Fitting a minibinder to an AraC effector-binding domain

This site posed a problem of mixed chemistry. Aromatic rings, prolines and glycines lay close to acidic side chains, so a binder had to cover nonpolar surface without depriving charged groups of hydrogen-bonding partners. The target was an AraC effector-binding domain-containing protein from Brevibacterium, possibly just one domain of it, and the 64-residue minibinder met it with a loop and its second helix. All structures and binding effects here came from computation, with nothing measured at the bench.

Target sequence: MKFPDCVIKELPAERIIGTTVLLGEPPFDTSEIGPLSGKVAGQIIAAGGDLDVGVGLYSDSEAGTEVTCGYRMNSADGNGLNTTGPTSTELDTIELPPCTAATLIHEGSMSRIGASWQHLSEWCLNQGYSLNGPCREIYLEEDDGDGSDWVVELQQPITR

Starting binder: MTKEEALEEIEELIKKIIDLAENGYGKNYDPKDDPYGANADALAMRYYQFKLKFYIKKYIELSQ

Folding the sequences together gives this model.
Amino acid sequence: MKFPDCVIKELPAERIIGTTVLLGEPPFDTSEIGPLSGKVAGQIIAAGGDLDVGVGLYSDSEAGTEVTCGYRMNSADGNGLNTTGPTSTELDTIELPPCTAATLIHEGSMSRIGASWQHLSEWCLNQGYSLNGPCREIYLEEDDGDGSDWVVELQQPITR
Amino acid sequence: MTKEEALEEIEELIKKIIDLAENGYGKNYDPKDDPYGANADALAMRYYQFKLKFYIKKYIELSQ
């Protein structure tokens, strides 16, 4: 099987609006991630915002793995959603620091995204990088039809 | 925590990593109902590596 090229990027600081839930320890139950992402999208639209690119964040701690289901904040749109009165009870703003990341563009079915992650991780280790967290999925194109035509940028923060 | 307890955690994590590498969650998983389920193996491996690093550091500190 052929994988896309792995590319090193300098990622800027950015803000994500979304919701974070605790998955716990492996084995993970991921069945609610899709529904949660849909709920977040609906809440942004209801608040008068426009959807930008979707972002999934996965982070580890002693308590387990957390997933954040969110959307990238455009500076204009994000300001409008979070600057007035009490915040929405279900939307949070998450600040992502700038970082160096190894990246890969996954094209195809989400059923194969784990293999793409494994390839990216192995590439990083073969290059001599340490893997940091949290890792990020940028959902460039989502397929809601009969095809399996997702386009997802995988982003693994790294250090040497 | 004691040095021996940290070592036990390290040994258990190594067993989990080996089991995951050989058996993988995806072998018994239907991704059509949960598109994020195929990511679970990669996430689990990353989590075990996180915990392994944590307990290796603790074991070294306790061995001083």

1. D34Q with Y36N was predicted to be tolerated, with binding about unchanged. In the binder's loop, Asp34 had hydrogen-bonded to target Thr30, whereas Gln34 found no steady partner. Asn36 gave up the tyrosine's contacts with target Ile33, Gly34 and Met110, but kept Tyr139 and hydrogen-bonded to Ser37. The binder shifted and made new contacts elsewhere, perhaps offsetting the losses. The starting design was retained.

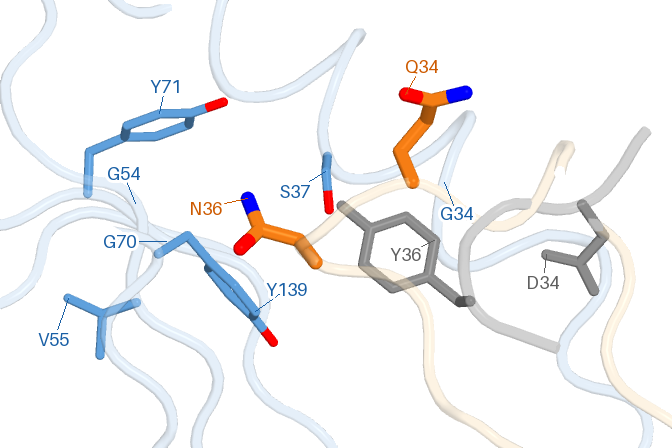
Y36N and D34Q near target Gly34, Ser37 and Tyr139, with the old binder overlaid on the new pose, old side chains gray, new ones orange and target residues blue. Only one of the repeated predictions is pictured each time, with dashes for its possible hydrogen bonds; a bond that most other predictions lack is treated as absent in the text.

2. Y29N, L43V and F54W weakened the modelled interaction and were dropped. The variant could not be placed reliably, so only the old contacts offered clues. Binder Tyr29 had no steady partner, while on the helix Leu43 lay against target Phe28 and Tyr58, and Phe54 against target Glu62. A shorter valine may have reached those rings poorly.

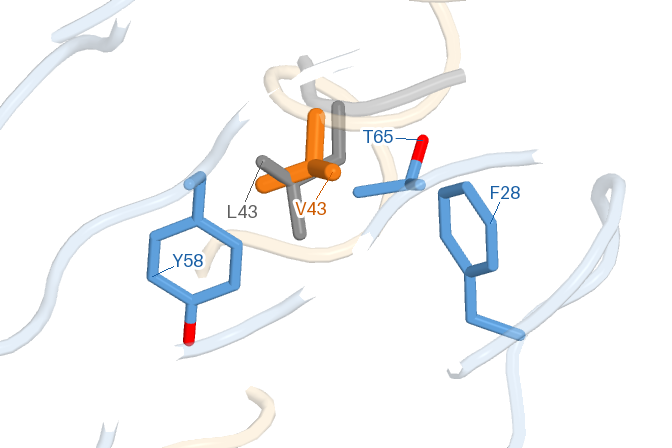
L43V beside target Phe28, Tyr58 and Thr65.

3. Y36F with Y47H was predicted to boost binding, and became the best design so far. Binder Phe36 kept the tyrosine's contacts with target Ile33, Gly34, Met110 and Tyr139, suggesting that the hydroxyl was dispensable, and its backbone hydrogen-bonded to target Thr30. On the helix, His47 traded the tyrosine's hydrogen bond to target Glu25 for bonds to Asp60 and Thr65. A compact polar ring plausibly suited that acidic spot, though either replacement could have supplied the gain.

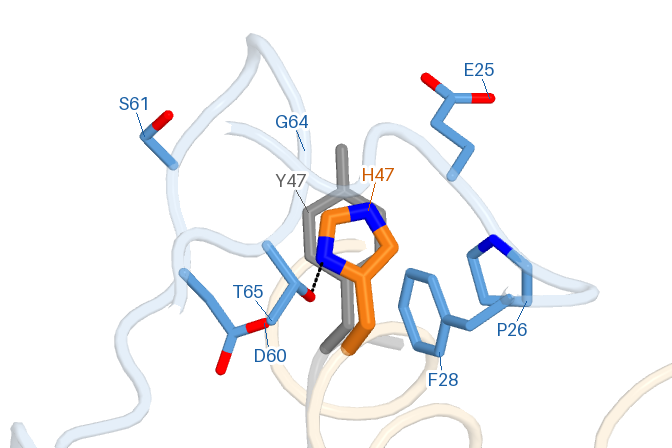
Y47H among target Glu25, Pro26, Asp60, Gly64 and Thr65.

4. Computed binding fell sharply with D34F and F50V, which were discarded. No dependable pose emerged. Phenylalanine could not reproduce the hydrogen bonds from binder Asp34 to target Thr30 and the Ser31 backbone, and valine offered less surface than binder Phe50 had laid over target Asp60 and Ser61.

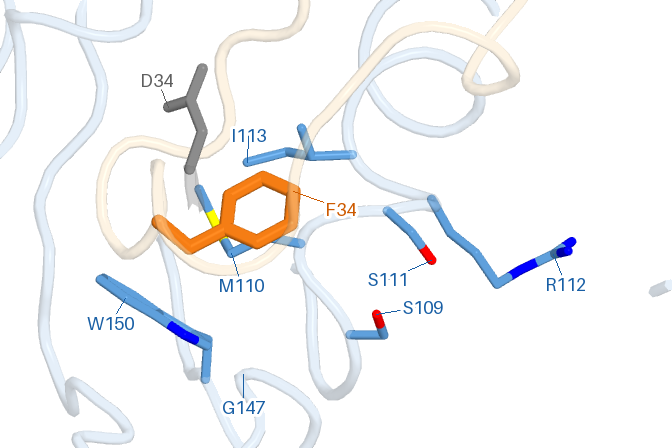
D34F near target Met110, Ser111 and Trp150, with the variant overlaid on the earlier pose.

5. P35G, L43I and F50S were predicted to be very damaging and were not kept. The binder's position became uncertain. Its Pro35 had touched target Trp150, and glycine probably loosened the loop. Serine removed the ring at binder position 50, while isoleucine, although as nonpolar as Leu43, branches nearer the backbone and may have fitted target Phe28 and Tyr58 less well.

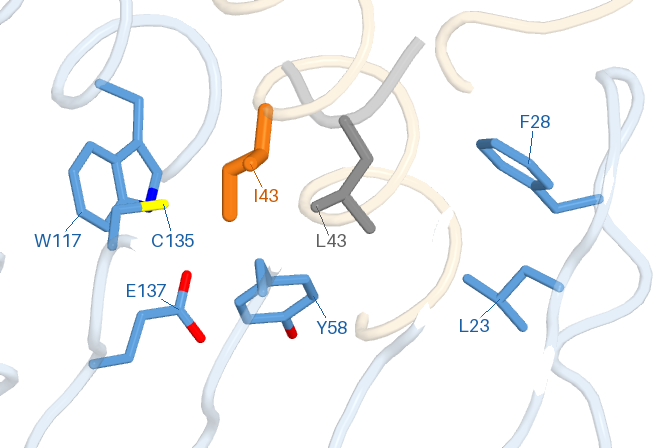
L43I with target Leu23, Phe28, Tyr58 and Trp117.

6. The modelled interaction got weaker with D34F, A44L and F54M, so the best design so far stood. Binder Phe34 reached target Met110 and Trp150 in place of the aspartate's hydrogen bonds. The pose shifted, and binder Phe36 lost its backbone bond to target Thr30. Since Leu44 and Met54 on the helix kept their predecessors' partners, the disturbed loop seemed the likelier cause.

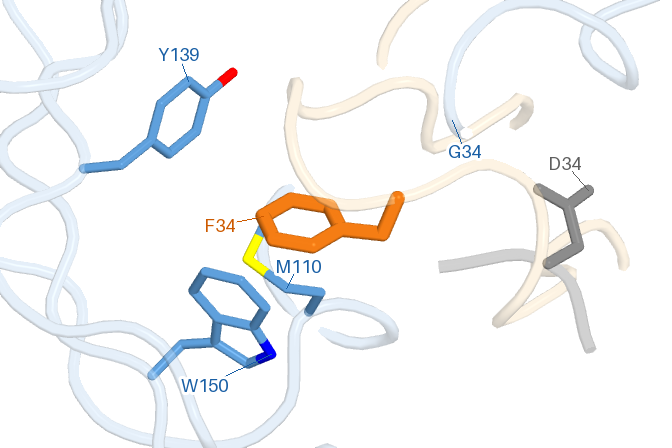
D34F near target Met110, Tyr139 and Trp150, with the old binder overlaid on the new pose.

7. F36I, L43Y and F54Y were predicted to diminish binding greatly and were set aside. Without a trustworthy pose, the cause remained open. Isoleucine lacked the flat face that binder Phe36 had presented between target Ile33, Gly34, Met110 and Tyr139, and a tyrosine at binder position 43 may have crowded target Phe28 and Tyr58.

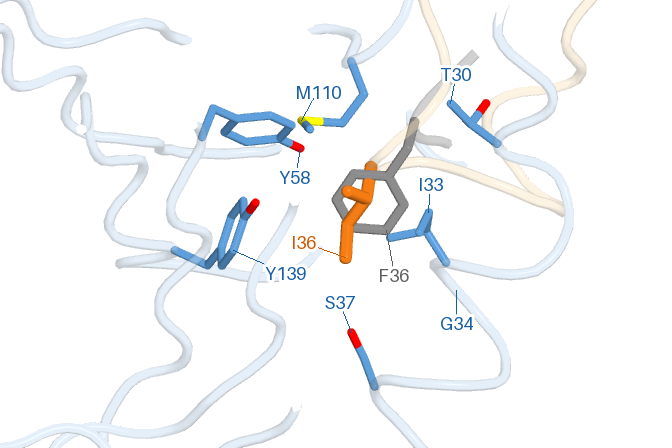
F36I among target Ile33, Gly34, Met110 and Tyr139.

8. With A42Y, H47D and K51R, computed binding went far down, and the variant was rejected. It had no well-defined placement. Binder Asp47 would have brought negative charge next to target Asp60, where histidine had hydrogen-bonded, and Tyr42 added bulk where alanine had only grazed target Gly114 and Trp117. Arginine at least preserved the charge that binder Lys51 had paired with target Glu25.

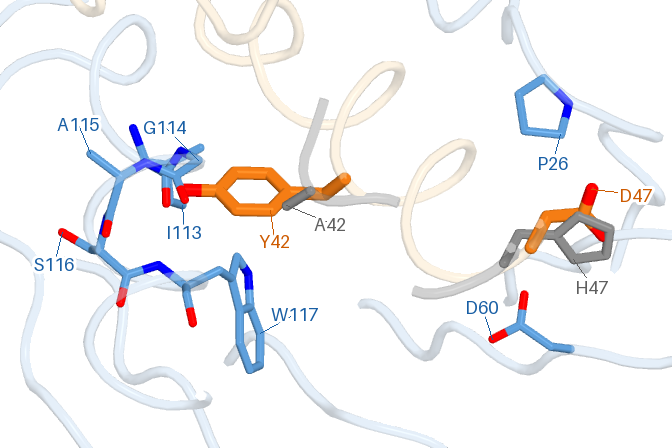
H47D and A42Y near target Asp60, Gly114 and Trp117, with the variant overlaid on the earlier pose.

9. Y25F, K27E and N39L were predicted to be highly advantageous, and all were carried forward. On the helix, Asn39 had hydrogen-bonded to target Glu137, whereas Leu39 touched that residue along with Tyr58 and Ile113, probably burying more nonpolar surface. In the loop, Phe25 met target Gln118, where the tyrosine had met Pro27. Binder Lys27 had lacked a steady partner, but Glu27 reached the oppositely charged target Arg112. Their separate contributions were unknown.

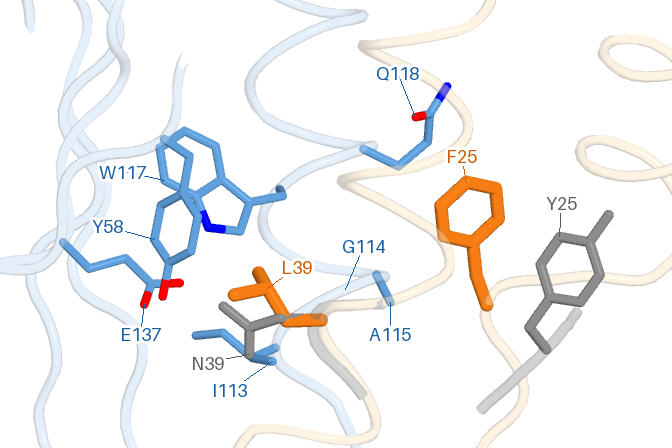
N39L and Y25F with target Tyr58, Ile113, Gln118 and Glu137.

10. F25L, L43A and R46H made the modelled interaction much weaker and went no further. No reliable complex was obtained. Each shortened a contacting binder side chain: Phe25 had touched target Gln118, Leu43 had covered target Phe28 and Tyr58, and Arg46 had lain along target Cys135 while hydrogen-bonding to Gln156. The losses may have added up.

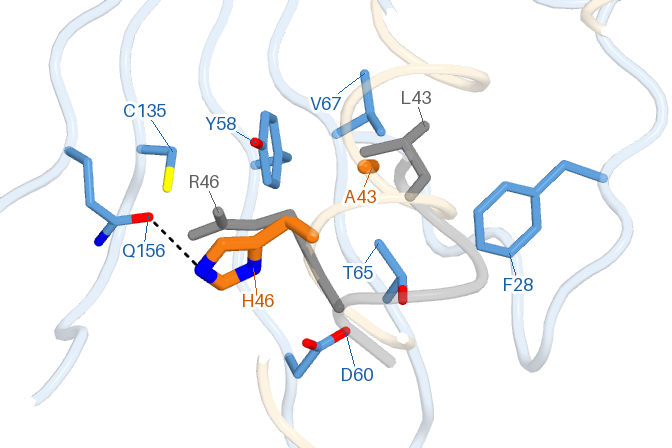
R46H and L43A near target Phe28, Tyr58, Cys135 and Gln156.

11. A large drop in computed binding followed G26L, A38M and R46Q, so none was kept. Binder Gln46 only brushed target Cys135 and Gln156, losing the arginine's hydrogen bond, presumably for lack of reach. Met38 touched target Ser111 as alanine had, and Leu26 found no lasting partner. The binder's loop also lost contact with target Gln118, Asp146 and Trp150, so position 46 could not be blamed alone.

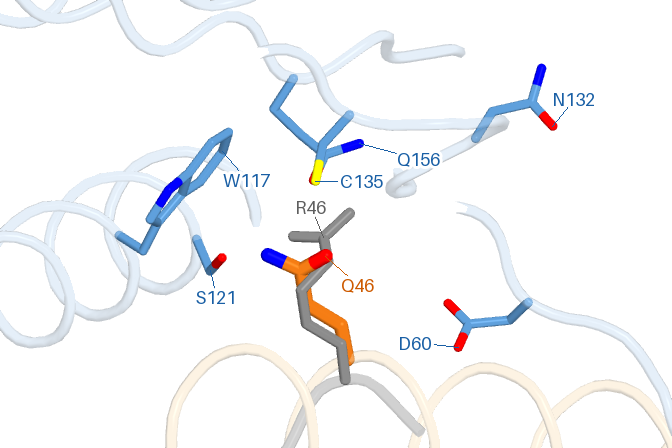
R46Q near target Asp60, Trp117, Cys135 and Gln156.

12. A40T, A44F and F54Y were predicted to boost binding, giving a new best design so far. Binder Phe44 extended the alanine's contacts with target Pro26 and Phe28 to include Pro27. Aromatic rings stack well against proline, making this a plausible source of the gain. Binder Thr40 still only skimmed target Phe28 and Thr30, and Tyr54 stayed against target Glu62. Elsewhere, binder Phe25 gained target Ala115, while His47 lost its bond to target Thr65.

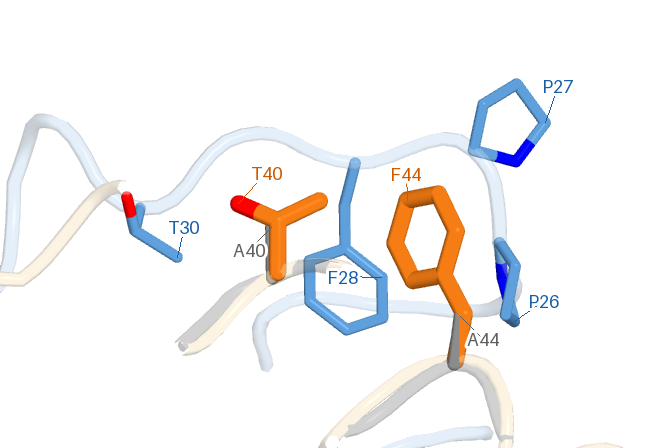
A44F and A40T beside target Pro26, Pro27, Phe28 and Thr30.

13. The pair A42S and L43N was predicted to be severely damaging and was discarded. The binder had no convincing position. Its Ala42 had rested against target Trp117, and Leu43 against target Phe28 and Tyr58. Burying polar groups against those rings would probably have cost hydrogen bonds to water with little in return.

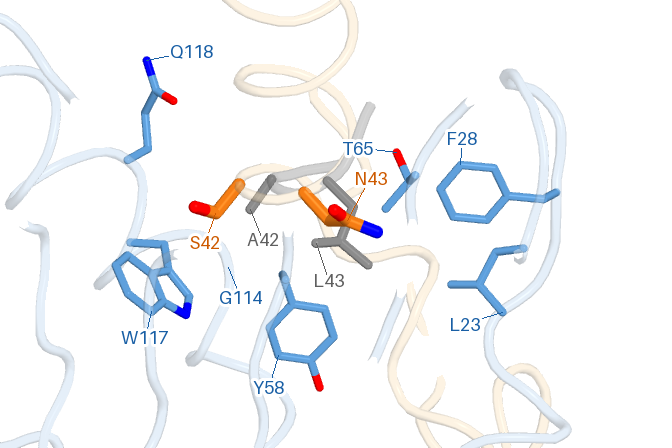
L43N and A42S near target Phe28, Tyr58 and Trp117, with the variant overlaid on the earlier pose.

14. Computed binding went down steeply for F25W, E27D and A42K, which were dropped. The pose was again unresolved. Tryptophan may have been too large where binder Phe25 met target Gly114, Ala115 and Gln118, and aspartate too short to keep Glu27's salt bridge to target Arg112. Binder Lys42 would have put a long, charged chain beside target Trp117.

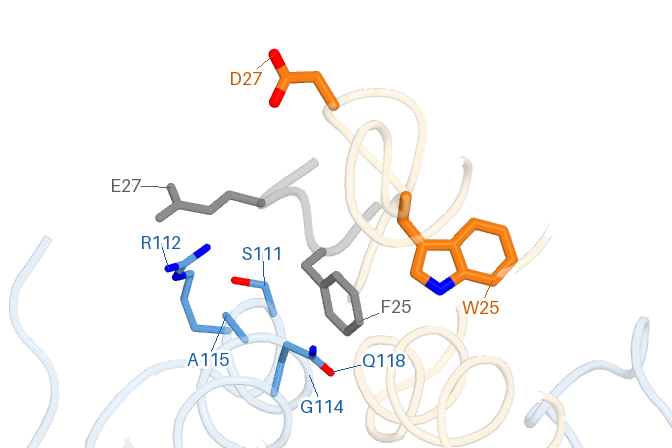
F25W and E27D near target Arg112, Gly114, Ala115 and Gln118, with the variant overlaid on the earlier pose.

15. F36M with F50Y was predicted to diminish binding and was not adopted. Binder Met36 lost the phenylalanine's contacts with target Ile33, Gly34, Met110 and Tyr139 and scarcely reached Thr30. Binder Glu27 also lost its salt bridge to target Arg112. Tyr50 kept target Asp60 and Ser61 and added a hydrogen bond to the Glu62 backbone, so the loop looked the more likely source of the decline.

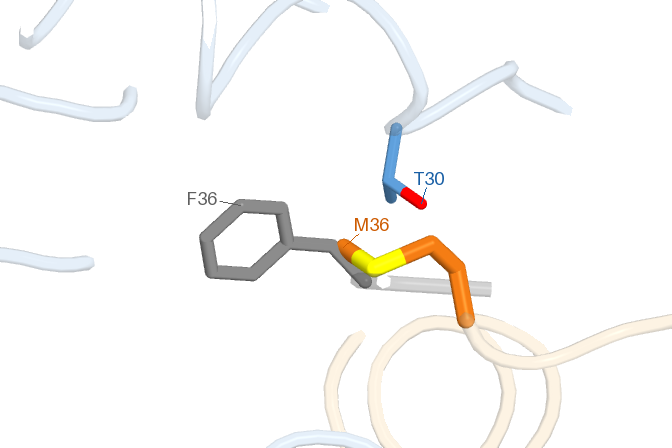
F36M near target Thr30, with the old binder overlaid on the new pose.

16. The modelled interaction became far weaker with A38F, Y48T and F50L, and the variant was rejected. No credible placement was found. Binder Ala38 had sat against target Ser111, its backbone hydrogen-bonded to that of Gly114, probably leaving little room for a ring. The other replacements removed aromatic surface from target Pro26, Asp60 and Ser61.

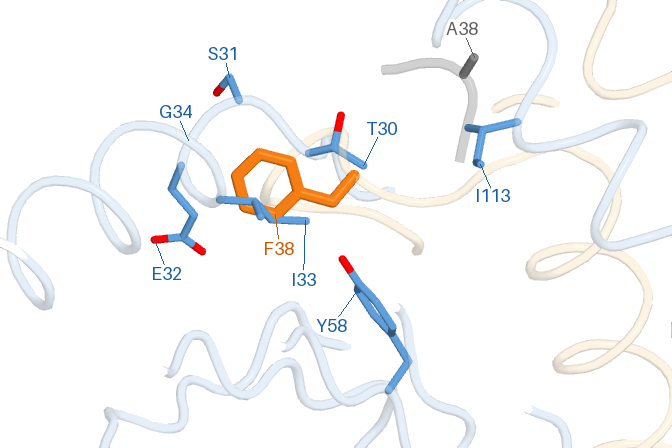
A38F near target Thr30, Ile33, Gly34 and Ile113, with the variant overlaid on the earlier pose.

The best design overall was variant 12, carrying Y25F, K27E, Y36F, N39L, A40T, A44F, Y47H and F54Y. It had a confidently modelled interface and was predicted to bind far more strongly than the start.

Final binder: MTKEEALEEIEELIKKIIDLAENGFGENYDPKDDPFGALTDALFMRHYQFKLKYYIKKYIELSQ

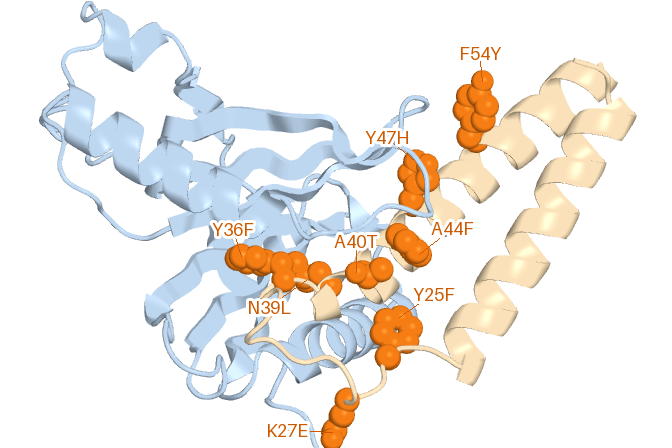
The whole final complex, with the target pale blue, the binder pale orange and side chains that differ from the start as orange spheres.

Because replacements always came in groups, preferences at single positions remained inferences. On the binder's helix, the predictions favored a nonpolar center: Leu39 against target Tyr58 and Ile113, Leu43 against target Phe28 and Tyr58, and Phe44 over target Pro26, Pro27 and Phe28. Alanines at binder positions 38 and 42 suited the close approach to target Gly114 and Trp117, and rings at 48 and 50 covered target Pro26, Asp60 and Ser61. Polar binder residues had matching target partners: Arg46 with Gln156, His47 with Asp60, and Lys51 with Glu25.

In the binder's loop, the predictions favored Phe25 against target Gly114, Ala115 and Gln118, Glu27 opposite target Arg112, and Phe36 between target Ile33, Met110 and Tyr139. Binder Asp34 bonded to target Thr30 and Ser31, although an early variant tolerated losing both it and the ring at 36.

The predictions argued against replacing binder Leu43, shortening Arg46, enlarging Ala38 or Ala42, putting phenylalanine at 34, removing the ring at 50, or bringing an acid next to target Asp60.